An arginine on a loop of UPF0146 protein PYRAB01940, from Pyrococcus abyssi, offers a binder a charge to pair with, a backbone to hydrogen-bond to and a surface to lean on. This protein is our target, and its partner is a 69-residue helical minibinder. All the structures and binding effects here are computed estimates, which only experiments could confirm.

The target sequence: MIEVAEFIAREVKKGKVIEVGIGFYTRIAKRLKELGFDVLAIDINKDAVVNAKNSGLNAEVDDIFNPNISLYMGAKAIYSIRPTPEMMNYILKISKAVKVPAYIVPLTGDPVPQGMKLITYRGIPIYKWEP

The starting binder: MTDEERYQLDRRMLAAVQRPMTPLWEKLRTEGLDEEEYRLFDRLVAMEDALERAVSQMEERRRARAARQ

Structure prediction before any mutation:
Amino acid sequence: MIEVAEFIAREVKKGKVIEVGIGFYTRIAKRLKELGFDVLAIDINKDAVVNAKNSGLNAEVDDIFNPNISLYMGAKAIYSIRPTPEMMNYILKISKAVKVPAYIVPLTGDPVPQGMKLITYRGIPIYKWEP
Amino acid sequence: MTDEERYQLDRRMLAAVQRPMTPLWEKLRTEGLDEEEYRLFDRLVAMEDALERAVSQMEERRRARAARQ
């Protein structure tokens, strides 16, 4: 799972990356920060955002079903780790609106959102969209 | 054990690991895990990672054989 940070780093090289729906699993975002990325963590749950900030991450509260698009401006990629299938469609809508790639690591059995391509990195399934 | 039998076993083991992981991922979305839950999660993630790699390697070999035919 931590290898997802390496995948994102190879795809993006440098700059701002946004994790949508970080919840209480901060290990990938922290690894990307260690690799020199400007990481912004997003969640609707205020407690998850506080947890991310306590872990040393930049984090903001946002509802991706009614997003503040300005938070996503300037990103080089948007990624999400095992979001719900409903979230996947809204993550893709945000990525299309701001014209940046989307990367989603699904739970097993989750459908591939229309318009995304399934790829594999070191055995890890990743749904990918590029502008 | 044949390569095909190994492949099918690894797929069954992957499903068996992923079943208990689903509720842990759901809990990580909303409230986090306690120490015992996190230790279980870390063991299951390590098993999942190994099994996903093994299954992916076998699938690649199967595709390569099919392309040569």

That arginine is the target's R82. From the binder's first helix, W25 nestles among target residues M1, Y25, I81, R82 and L107, while R29 hydrogen-bonds to the R82 backbone. From the second helix, E48 forms a salt bridge with R82, and D42 forms another with target R27.

The first trial combines G to I at position 32 with F to I at position 41, which makes for a far better predicted binder. In the binder's loop, G32 only grazes target F24, whereas I32 rests against it. On the second helix, I41 gives up the contact F41 has with target Y25. Elsewhere, binder V45 picks up target M1, and binder Y38 leaves target R27. Covering an aromatic ring with a hydrophobic side chain is a plausible source of the gain, though neither substitution is tested alone. Both carry forward in what is now the current lead.

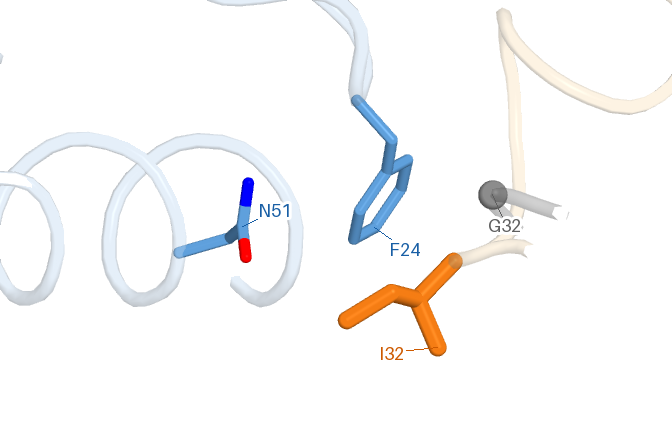
G to I at position 32 beside target F24 and N51, with the old residue in gray, the new one in orange and target residues in blue. Only one of the repeated predictions is pictured each time, with dashes for its possible hydrogen bonds; only those that persist from model to model count as bonds in the text.

If D to W at position 49 is engineered into the current lead, the target is expected to find it a looser partner. On the second helix, D49 hydrogen-bonds to the backbone of target M1. Tryptophan instead lies against target M1, I124 and P125, and the pose shifts, separating binder Q18 from target T108 and binder W25 from target Y25. The large ring seems to disturb more than it adds.

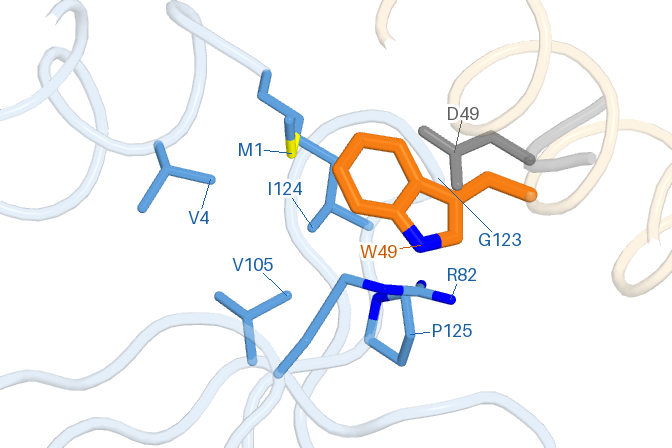
D to W at position 49, with the old binder laid onto the new pose, near target M1, I124 and P125.

With E to Q at position 48 and D to I at position 49, the modelled binder holds the target far less firmly than the current lead does. Q48 trades the salt bridge for hydrogen bonds to target R82 and T108, while I49 trades the M1 backbone bond for packing against target G123 and I124. Binder I32 also loses target F24. Removing these neighboring acids may unseat the helix, but their separate costs are unknown.

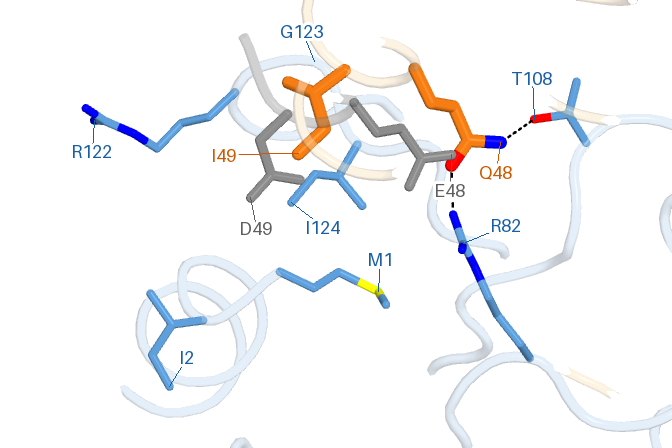
E to Q at position 48 and D to I at position 49, with target M1, R82, T108, G123 and I124.

Modify the binder with E to L at position 52, and its predicted affinity rises slightly. On the second helix, E52 already touches target G123, and leucine keeps that contact while reaching target I124 too. A nonpolar side chain probably suits this glycine and isoleucine patch better than a charged one. This variant becomes the current lead.

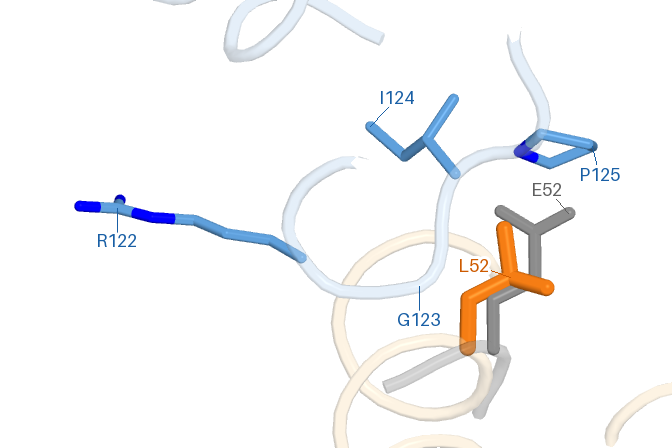
E to L at position 52, alongside target R122, G123, I124 and P125.

As a variant of the current lead, R to Q at position 29 is computed to be a far weaker binder. R29 bonds to the backbone of target R82 and lies against T84, but the shorter glutamine merely brushes target G21, G23, F24 and N45. Along the same helix, Q18 loses its packing with target T108, and W25 with target L107. Arginine's reach appears to help seat the whole helix.

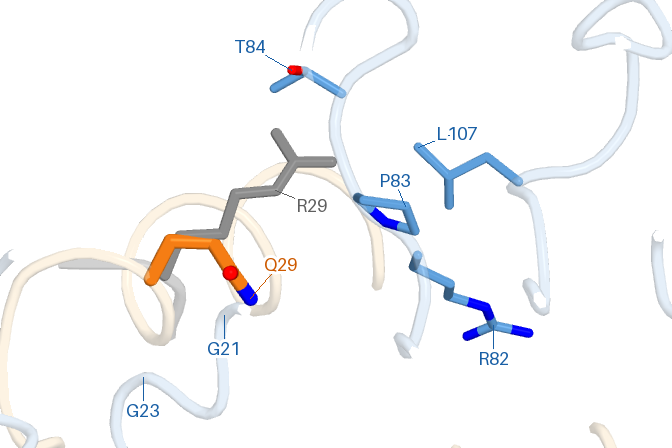
R to Q at position 29, among target G21, G23, R82 and T84.

Here's the takeaway for E to Y at position 31: predicted binding deteriorates. Either residue at this loop position only skims target F24, so the new ring finds no real stacking partner. Binder I41 even gains a contact with target Y25, which leaves the decline unexplained.

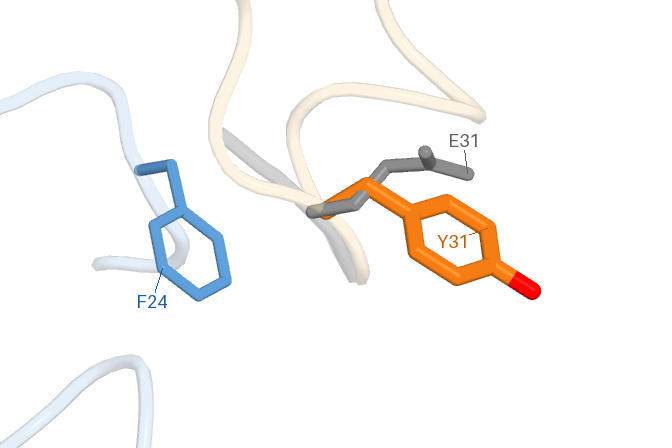
E to Y at position 31, with target F24.

Against the target, M to E at position 21 plus Y to E at position 38 makes for a far worse predicted binder. In the current lead, M21 on the first helix sits at the fringe of target R82, and Y38 on the second hydrogen-bonds to the backbone of target F24. The variant cannot be placed reliably on the target, so its contacts are unknown. The added negative charge or the loss of the tyrosine could be responsible.

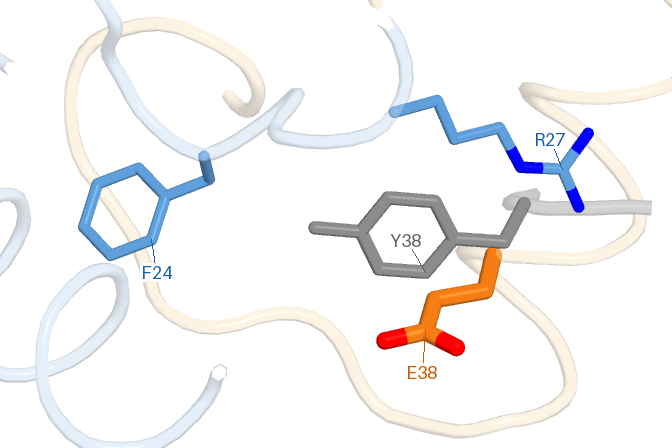
Y to E at position 38, with target F24 and R27.

Engineer D to E at position 42 into the current lead, and the target is predicted to find it a looser partner. Both acids lie against target R27 and form a salt bridge with it, but the variant loses a hydrogen bond from the backbone of binder T30 to target N45. The longer side chain may nudge the binder out of position even though the charge is conserved.

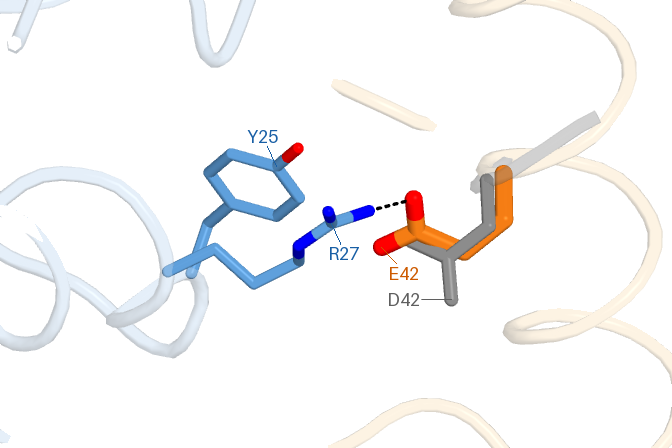
D to E at position 42, next to target Y25 and R27.

With M to L at position 21 and E to K at position 31, the binder is expected to hold the target about as firmly as before. L21 lacks even methionine's faint contact with target R82, and K31 stays at the edge of target F24. Binder W25 and R53 gain packing with target M1 and R122, respectively, while binder T30 loses its bond to target N45 and binder D42 its packing with target R27. These small changes may cancel out, and neither substitution is kept.

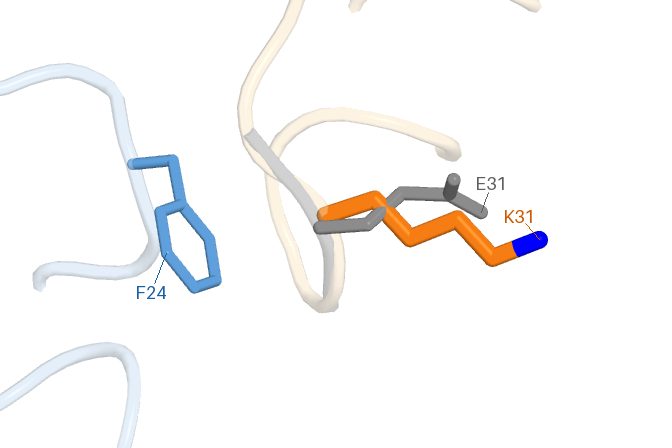
E to K at position 31, with target F24.

When the binder is modified through M to E at position 21 and V to I at position 45, its computed affinity falls steeply. In the current lead, V45 on the second helix touches target M1, but the variant's pose is too uncertain for a comparison. Both trials containing E21 end this way, which casts suspicion on the glutamate without isolating it.

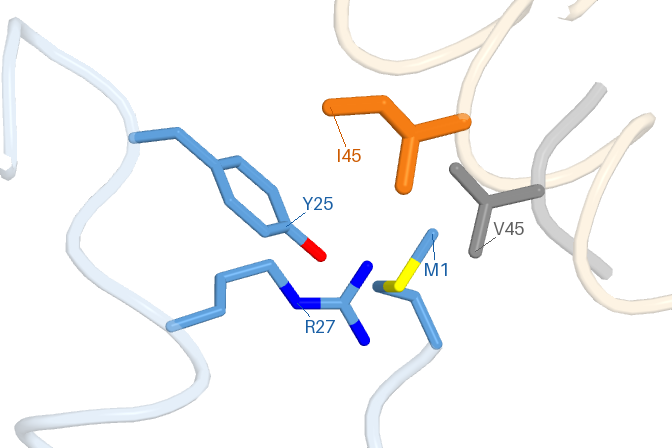
V to I at position 45, near target M1, Y25 and R27.

As a variant of the current lead, L to E at position 40 is probably a weaker binder, going by the prediction. Neither side chain makes lasting contact with the target, yet binder D42 loses its packing with target R27, and binder V45 with target M1. Any cost is presumably indirect, perhaps through how the second helix sits. The leucine stays.

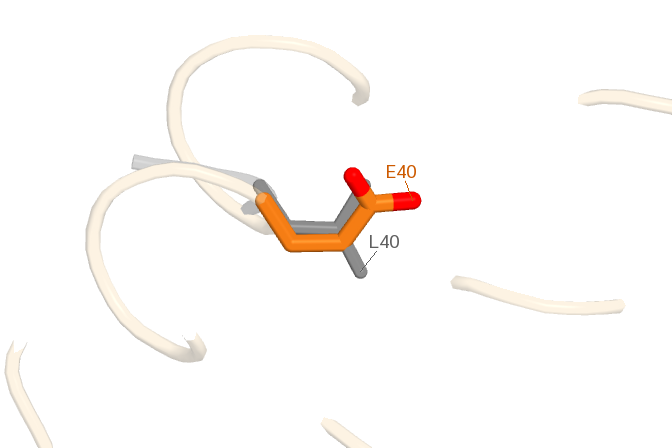
L to E at position 40, with no target residue close enough to be drawn.

The takeaway for R to Y at position 53 is that predicted binding improves. Although R53 forms a salt bridge with target E3 in the starting design, in the current lead it hardly engages either E3 or target R122. Y53 settles against R122, and their backbones share a hydrogen bond. Binder W25 also gains target M1, while binder T30 loses target N45. An uncharged ring is likely a better neighbor for the target's arginine than another positive charge. The substitution joins the current lead.

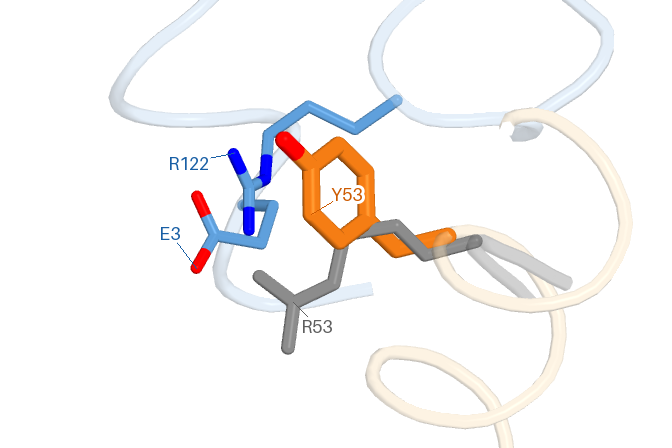
R to Y at position 53, with target E3 and R122.

With L to I at position 28 and I to P at position 32, the modelled binder holds the target about as firmly as the current lead. On the first helix, I28 preserves leucine's backbone bond to target F24 and its packing with F24 and Y25, and P32 still covers F24. Binder T30 regains target N45 and binder V45 reaches target I2, without clear benefit. This patch seems to accept different nonpolar shapes, and the current lead stands.

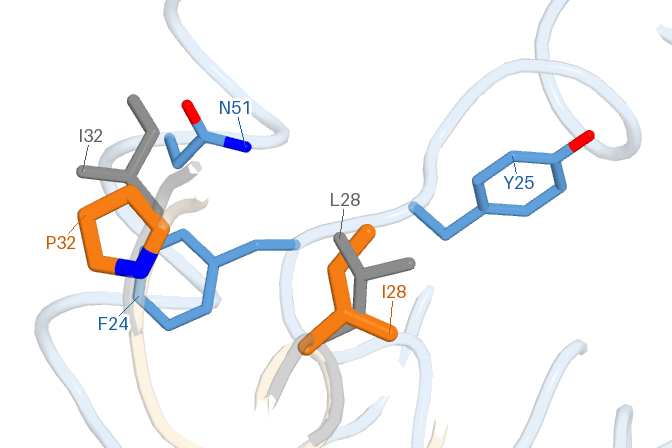
L to I at position 28 and I to P at position 32, beside target F24, Y25 and N51.

Modify the binder with D to Y at position 49 and L to D at position 52, and its predicted affinity falls. D49 bonds to the backbones of target M1 and I2. In a shifted pose, Y49 instead bonds to target R82 and the P106 backbone, and lies against M1, V105, T108 and P125. D52 leaves target G123 and I124 for T108. Despite some new contacts elsewhere, binder Q18, W25 and R29 each lose packing. Either substitution could be to blame, and neither carries forward.

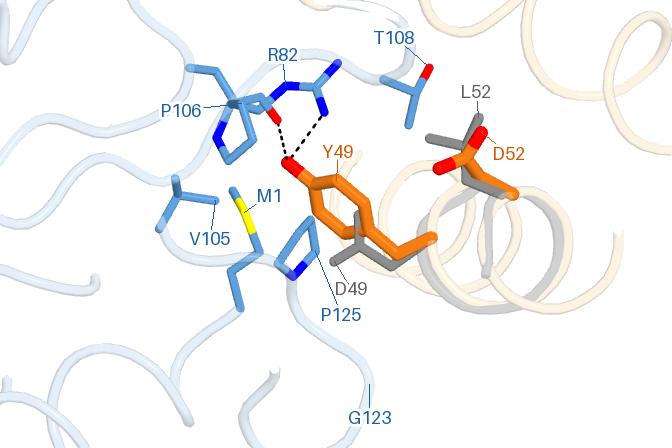
D to Y at position 49 and L to D at position 52, with the old binder laid onto the new pose, near target M1, R82, P106, T108 and G123.

The best design overall carries I32, I41, L52 and Y53, and is predicted to bind far better than the start, with a confidently modelled interface.

Its sequence: MTDEERYQLDRRMLAAVQRPMTPLWEKLRTEILDEEEYRLIDRLVAMEDALLYAVSQMEERRRARAARQ

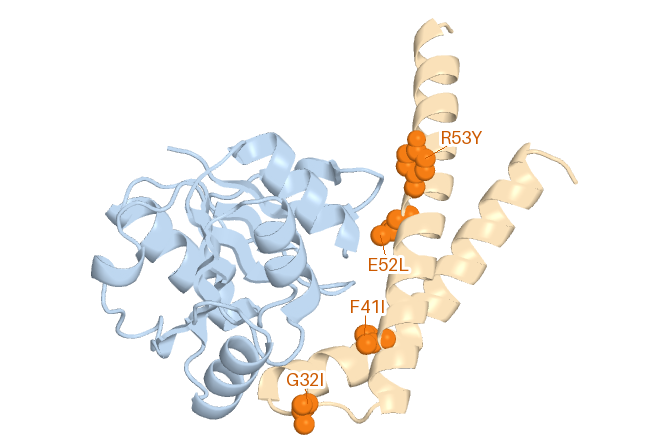
The whole final complex, with the target in pale blue, the binder in pale orange and the side chains that differ from the start as orange spheres.

So what does this target want? On the binder's first helix, the predictions favor a long arginine at position 29 to reach the target's R82 backbone, supported by W25 in its pocket and Q18 at target T108, neither of which is varied here. They favor nonpolar side chains at positions 28 and 32 around target F24. On the second helix, they favor short acids at 42 and 49, for target R27 and the N-terminal backbone respectively, with E48 retained opposite target R82. Further along, they prefer leucine at 52 and tyrosine at 53 against the target's R122 to I124 stretch. They argue against replacing R29 with a shorter neutral residue, lengthening D42, or putting hydrophobic bulk at 49 or tyrosine at 31, and, less certainly, against new acids at 21, 38, 40 and 52.